Researcher: The target is an OmpR/PhoB-type domain-containing protein from the Terrabacteria group.

Target sequence: MTFKDLTLNLATYQATVGSAPIDLTYMEYELLRFFVTNSGRVWSREQLLSRVWGYDYFGGARTVDVHVRRLRAKLGEERASWIATVRSVGYRFG

Starting minibinder sequence: SSKEEKKLKKEVRDLVAEVIDLLEEIFAFKTLDIKRLKKMLRKLEKMYKKLKKAKDSKEIRRLKRAVKRNKRRVKEVLKVLEAKAAAQ

Predicted structure:
């Protein structure tokens, strides 16, 4: 699956931007896959926790924030804006 | 019943954490850890059967969904790893 110059290979769990691989952890990959699959939609932290982690997680919504921060860093400065913070609501991709 | 639900919730949380920890290890070291994933799948199946025997409630249904999601997750990764093993 693709979004701009991002490629996610679902058969190998590999991710690239442009010509460069991105070294994602498992949950970073799953969060990014969820975002790309649901591009343009706004998700609360609680919805992301439920949809991506699928369980009651100690630390709760903060876990989502940490992973968004790590994804933004790994995507790089020019692409970090793909994950937008929607104030008082949550996050949107695209 | 409330005590039973609390115990089951803890068991599911611990099992799901174990699943995610294993998957993170596999991704970090690029290992073909098919045996450990199959063992994990068996644990998830056993937990699901245990949840089916519990008195139905909103919480028990939520726990069943969490286990089912993680079974699908483990199966998906197993498929990828088995294909990699067969291709060498």
């Amino acid at each position: 699956m693709t979004f701009k110059d991002l490629t996610l290979n679902l058969a190998t769990y590999q991710a690239t931007v442009g010509s460069a691989p991105i070294d994602l952890t498992y949950m970073e990959y799953e969060l990014l896959r969820f975002f790309v699959t649901n591009s343009g939609r706004v998700w609360s932290r609680e919805q992301l926790l439920s949809r991506v982690w699928g369980y009651d997680y100690f630390g709760g919504a903060r876990t989502v924030d940490v992973h968004v921060r790590r994804l933004r860093a790994k995507l790089g400065e020019e692409r970090a804006s793909w994950i937008a913070t929607v104030r008082s609501v949550g996050y949107r991709f695209g | 019943s409330s005590k039973e639900e609390k115990k089951l919730k803890k068991e599911v949380r611990d099992l799901v954490a174990e699943v995610i920890d294993l998957l993170e290890e596999i991704f970090a070291f690029k290992t073909l850890d098919i045996k450990r994933l199959k063992k994990m799948l068996r644990k998830l199946e056993k937990m699901y059967k245990k949840l089916k025997k519990a008195k139905d409630s909103k919480e028990i249904r939520r726990l069943k969904r969490a286990v089912k999601r993680n079974k699908r997750r483990v199966k998906e990764v197993l498929k990828v790893l088995e294909a990699k093993a067969a291709a060498q």

Modeller: All the structures and binding outcomes here are computed, not measured.

Researcher: If we swap in Glu24Thr + Phe27Tyr + Arg73Gln, does the binder hold the target any differently?

Modeller: Yes, its predicted hold is far weaker. Originally, Glu24 hydrogen-bonds to the backbone of target Tyr26 and Met27, Phe27 lies against target Tyr13 and Tyr26, and Arg73 hydrogen-bonds to target Tyr26 and the Val52 backbone. The variant has no reliable placement, and blame cannot be assigned to one substitution.

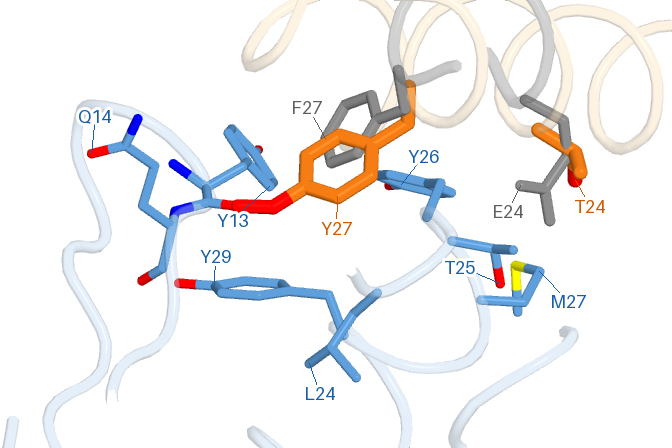
Phe27Tyr and Glu24Thr near target Tyr13, Tyr26 and Met27, with old side chains gray, new ones orange and target residues blue. Only one of the repeated predictions is pictured each time, with dashes for its possible hydrogen bonds; the description keeps to bonds found in a majority of the models.

Researcher: Is the binder improved by Asn70Gln?

Modeller: It appears not; predicted binding worsens sharply. Asn70, in the binder's third helix, has no stable target contact, and the variant cannot be placed with confidence. The contacts don't explain this.

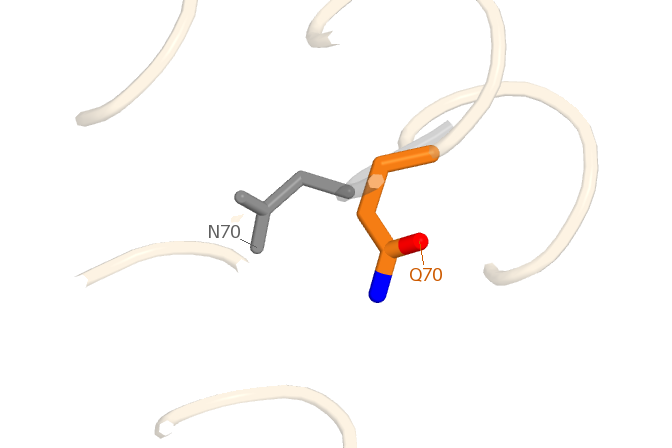
Asn70Gln laid onto the earlier design's pose, with no target residue close enough to draw.

Researcher: Tell me if Glu24Pro compromises binding.

Modeller: Yes, severely in the prediction, and no convincing complex emerges. Proline cannot replace the glutamate's hydrogen bonds to the target backbone, and it probably distorts the binder's first helix too.

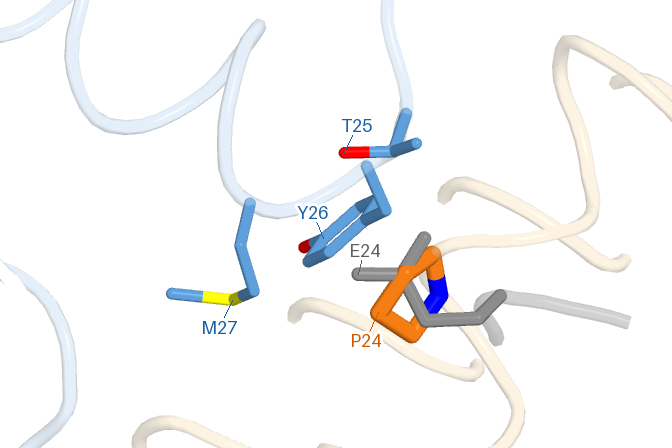
Glu24Pro beside target Thr25, Tyr26 and Met27.

Researcher: Does Leu23Thr change the hold?

Modeller: Yes, the modelled hold is much weaker. Threonine still meets target Tyr26, and binder Glu24 and Ala66 even add contacts with target Met27 and Gly54. Perhaps a short, polar side chain covers the tyrosine poorly or supports the helix less well.

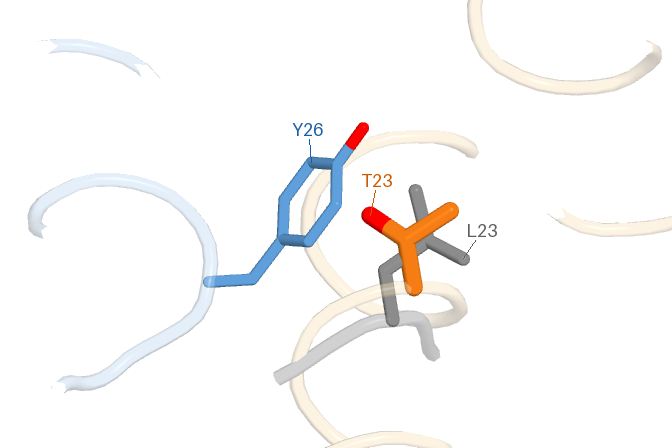
Leu23Thr beside target Tyr26.

Researcher: Is the binder improved by Arg13Asn + Arg69Phe?

Modeller: It appears so; predicted binding strengthens, and this becomes the template, our best design so far. The arginines only grazed target Asp56 and Ser50. Asn13 now hydrogen-bonds to the target's Asp56 backbone and touches Phe58, while Phe69 rests on target Val52 and Gly54. A flat ring plausibly suits that surface, though either substitution could be responsible.

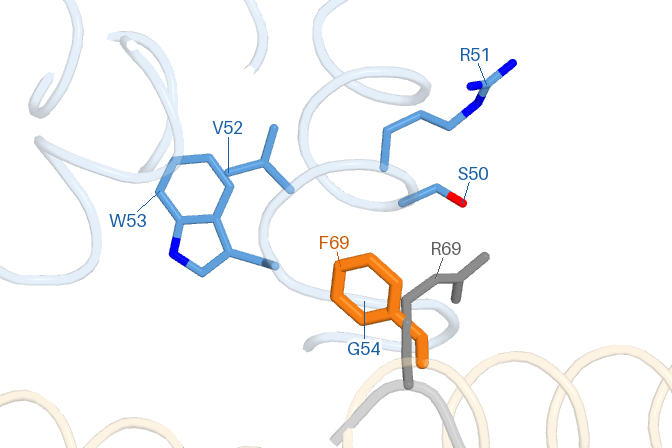
Arg69Phe beside target Ser50 through Gly54.

Researcher: Tell me if Glu24Lys compromises binding.

Modeller: Yes, predicted binding falls steeply. Lysine merely brushes target Tyr26 and Met27, the backbone hydrogen bonds vanish, and binder Val77 leaves target Tyr13. Those target residues begin a helix, where exposed backbone NH groups probably welcome a carboxylate. Lysine cannot accept their hydrogen bonds.

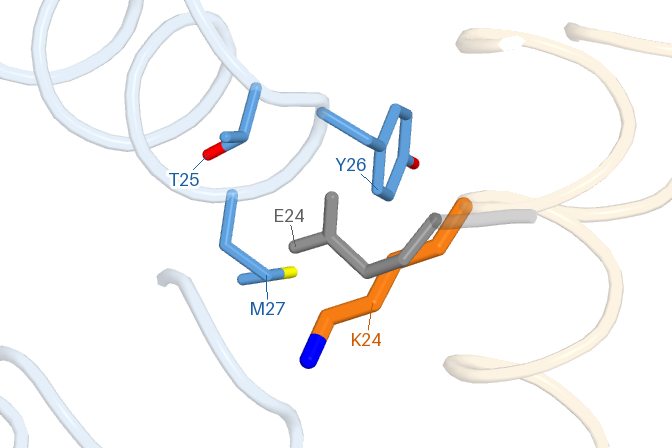
Glu24Lys beside target Thr25, Tyr26 and Met27.

Researcher: With Asn13Arg + Leu63Asn + Arg65Met, is the hold any different?

Modeller: Not really; it is predicted to be much as before, so the template stays. Arg13 keeps contact with target Phe58 but gives up the hydrogen bond to Asp56. Positions 63 and 65 had no lasting contacts, and only Asn63 now grazes target Asp56. The lost bond seems dispensable, unless other changes compensate.

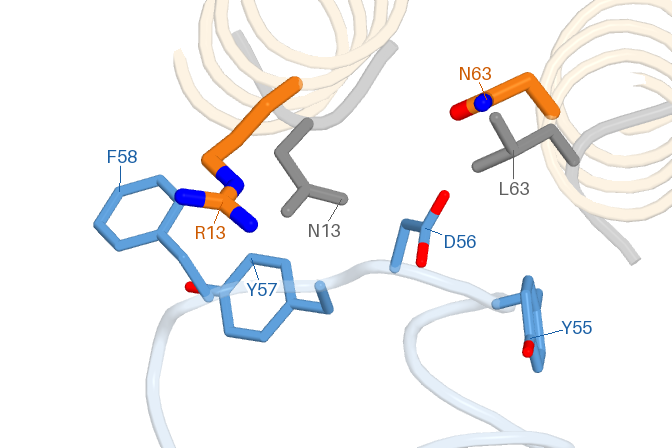
Asn13Arg and Leu63Asn near target Tyr55 through Phe58.

Researcher: Is the binder improved by Leu23Met?

Modeller: It appears not; predicted binding hardly changes, and we keep leucine. Methionine sits against target Tyr26 as leucine does. Together with the threonine result, this suggests the position needs a fairly long, nonpolar side chain.

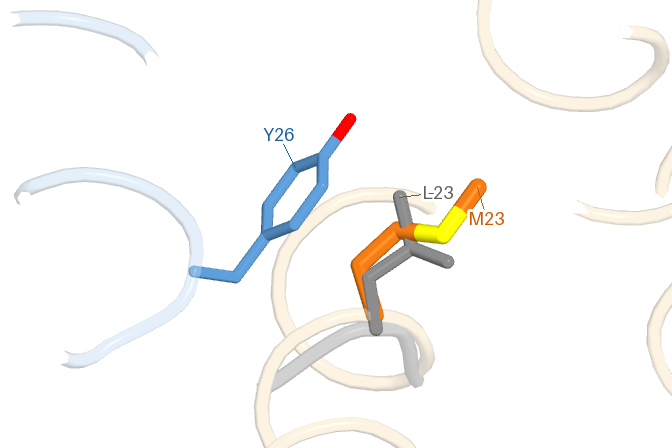
Leu23Met beside target Tyr26.

Researcher: Tell me if Lys9Arg + Phe27Leu + Glu76Lys compromises binding.

Modeller: Yes, the computed binding is weaker. Arg9 loses lysine's contact with target Asp56, and the smaller Leu27 still reaches target Tyr13 and Tyr26. Glu76 formed a salt bridge with target Arg33, whereas Lys76 puts a positive charge beside it. Repulsion is a plausible cause, but it isn't isolated.

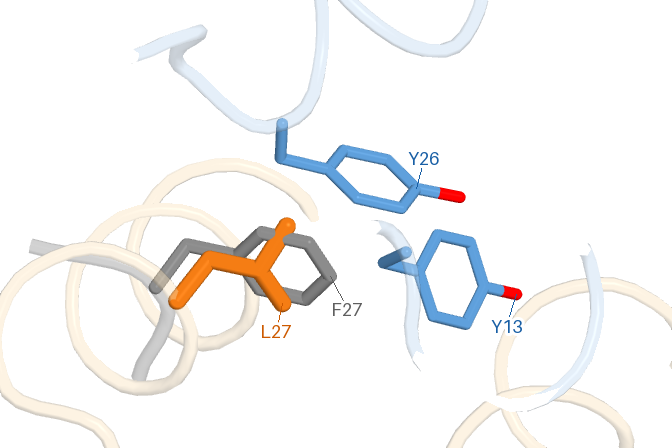
Phe27Leu beside target Tyr13 and Tyr26.

Researcher: If we put Asn70Gln into the current template, does the hold change?

Modeller: Yes, it is predicted to hold better, and this is the new template. Asn70 only skimmed target Trp53 and Gly54; the longer glutamine hydrogen-bonds to the Trp53 backbone, although binder Arg73 loses its hydrogen bond to target Tyr26. The same substitution was very damaging earlier, so Asn13 or Phe69 may have seated the binder where the extra reach helps.

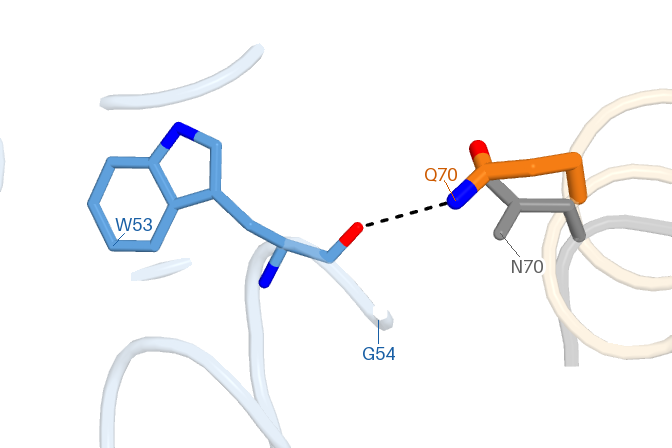
Asn70Gln beside target Trp53 and Gly54.

Researcher: Is the binder improved by Asn13Asp?

Modeller: It appears not; the prediction is about level, and the template stands. In this template Asn13 hydrogen-bonds to target Tyr55. Aspartate, similar in shape, preserves that bond and also touches target Tyr57, with no evident benefit.

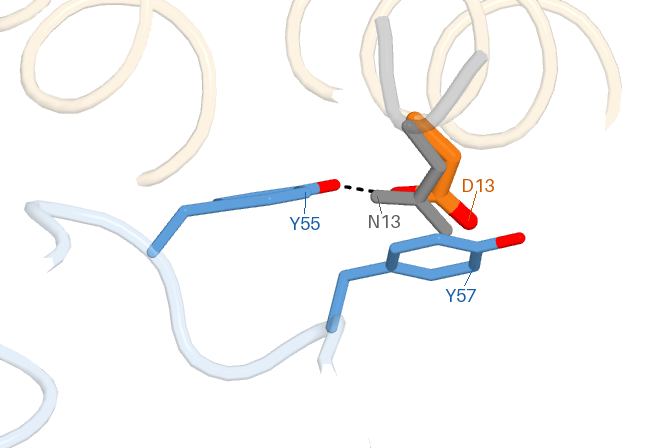
Asn13Asp beside target Tyr55 and Tyr57.

Researcher: Tell me if Lys9Leu + Arg73Trp + Lys84Glu compromises binding.

Modeller: Yes, heavily, with no trustworthy complex predicted. The lysines had only glancing contacts with target Tyr55 and Thr12, but Arg73 lay against target Tyr26 and hydrogen-bonded to the Val52 and Trp53 backbone. Bulky tryptophan is unlikely to reproduce that, making it the main suspect, though unproven.

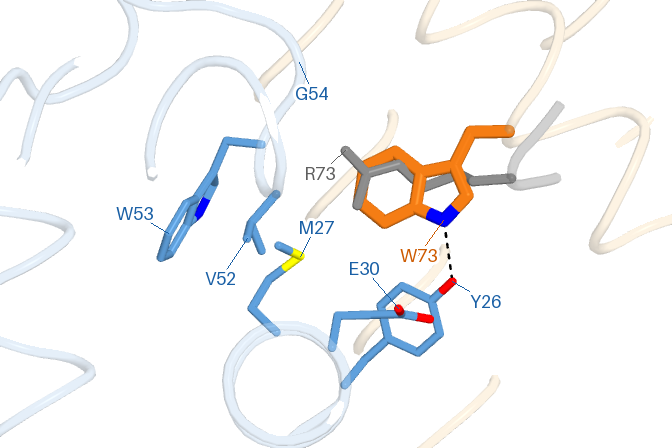
Arg73Trp near target Tyr26, Val52 and Trp53.

Researcher: Does swapping in Asn13Arg + Glu59Ile + Leu63Phe alter the hold?

Modeller: Yes, the modelled hold improves, and we carry all three into the template. Arg13 trades target Tyr55 for Phe58. Ile59 reaches target Tyr57, where glutamate had no steady partner, and Phe63 meets target Tyr57 and Phe58, where leucine touched Tyr55. Binder Lys9 and Val12 also gather against Phe58. Nonpolar surface around this aromatic loop probably helps, but no substitution earns the credit alone.

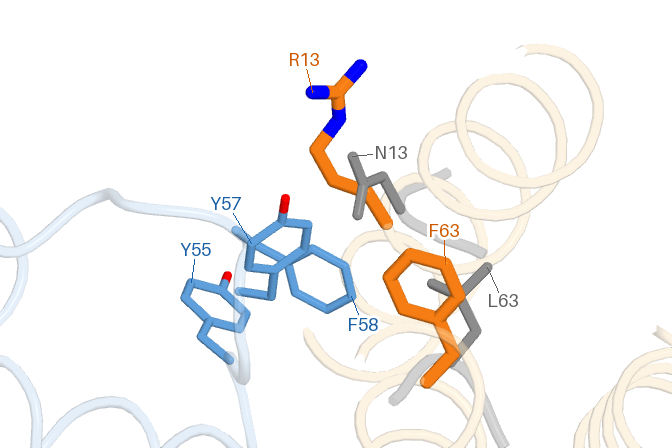
Leu63Phe and Asn13Arg near target Tyr55, Tyr57 and Phe58.

Researcher: Is the binder improved by Lys30Arg?

Modeller: It appears not; predicted binding is about the same, so lysine stays. This binder loop residue loses its salt bridge to target Asp23, suggesting that the pairing contributes little.

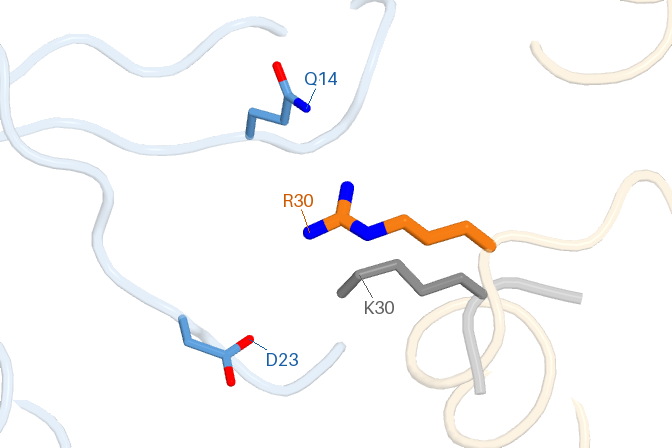
Lys30Arg near target Gln14 and Asp23.

Researcher: Tell me if Arg13Leu + Lys30Asn compromises binding.

Modeller: Yes, it is expected to weaken. Asn30 drops the salt bridge to target Asp23, a loss tolerated with arginine. Leu13 still touches target Phe58, but binder Lys9 and Phe63 leave target Tyr57, and binder Val12 leaves Phe58. Loosening around the target loop seems the likelier cause, though the substitutions aren't separated.

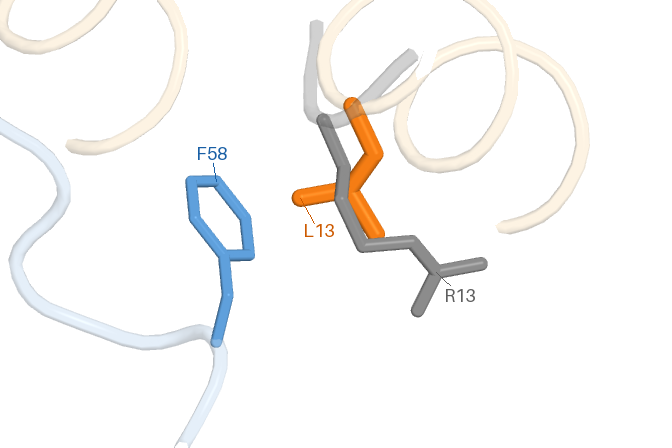
Arg13Leu beside target Phe58.

Researcher: With Phe27Trp + Arg73Tyr, does the binder hold any differently?

Modeller: Yes, the predicted hold weakens, and the template stays. Trp27 keeps phenylalanine's contacts with target Tyr13, Thr25 and Tyr26 and adds a hydrogen bond to the target's Leu24 backbone. Tyr73 keeps the bond to the target's Val52 backbone and reaches Met27 and Glu30, but loses Trp53 altogether. That loss may outweigh the gains, or either ring may fit poorly.

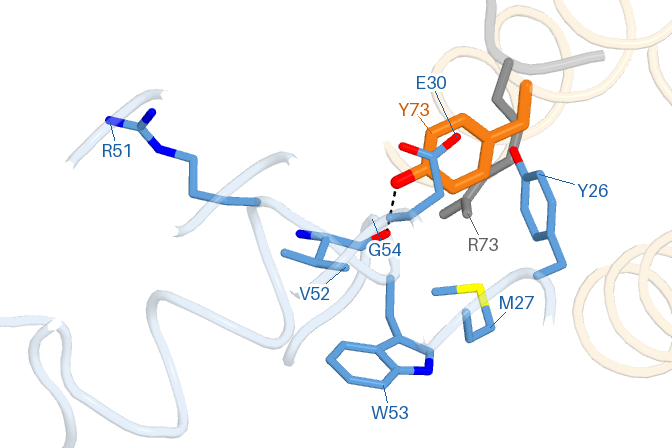
Arg73Tyr near target Tyr26, Met27, Glu30, Val52 and Trp53.

Researcher: Which design is best overall?

Modeller: The one carrying Glu59Ile + Leu63Phe + Arg69Phe + Asn70Gln, with position 13 back to arginine. It is predicted to bind far better than the start, through a confidently modelled interface.

Its sequence is: SSKEEKKLKKEVRDLVAEVIDLLEEIFAFKTLDIKRLKKMLRKLEKMYKKLKKAKDSKIIRRFKRAVKFQKRRVKEVLKVLEAKAAAQ

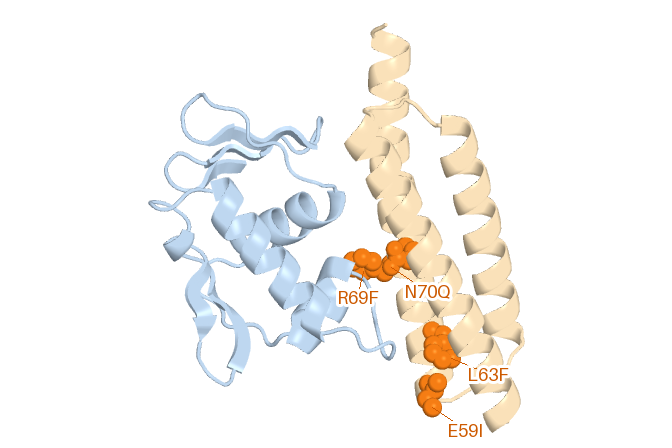
The final complex, with the target pale blue, the binder pale orange and side chains that differ from the start as orange spheres.

Researcher: What does this target want from a binder?

Modeller: The predictions favor nonpolar cover for its aromatic residues, anchored by hydrogen bonds to its backbone. Around target Tyr13, Tyr26 and Met27, that means binder Ile20, leucine or methionine at 23, Phe27, Val77 and Val80, with Glu24 accepting backbone hydrogen bonds.

Along target Val52 to Gly54, they favor the binder's Phe69 ring and hydrogen bonds from Arg73 and Gln70, though glutamine helps only after Arg13Asn + Arg69Phe. Target Tyr55, Tyr57 and Phe58 suit binder Val12, Val16, Ile59 and Phe63, plus the long side chains of Lys9 and Arg13. Binder Glu76 pairs with target Arg33, and binder Arg62 and Arg65 with target Asp56.

The predictions most clearly disfavor proline or lysine at binder position 24 and threonine at 23. Replacing Arg73 or Phe27, or putting a positive charge at 76, also looks risky, although those substitutions appear only in combinations.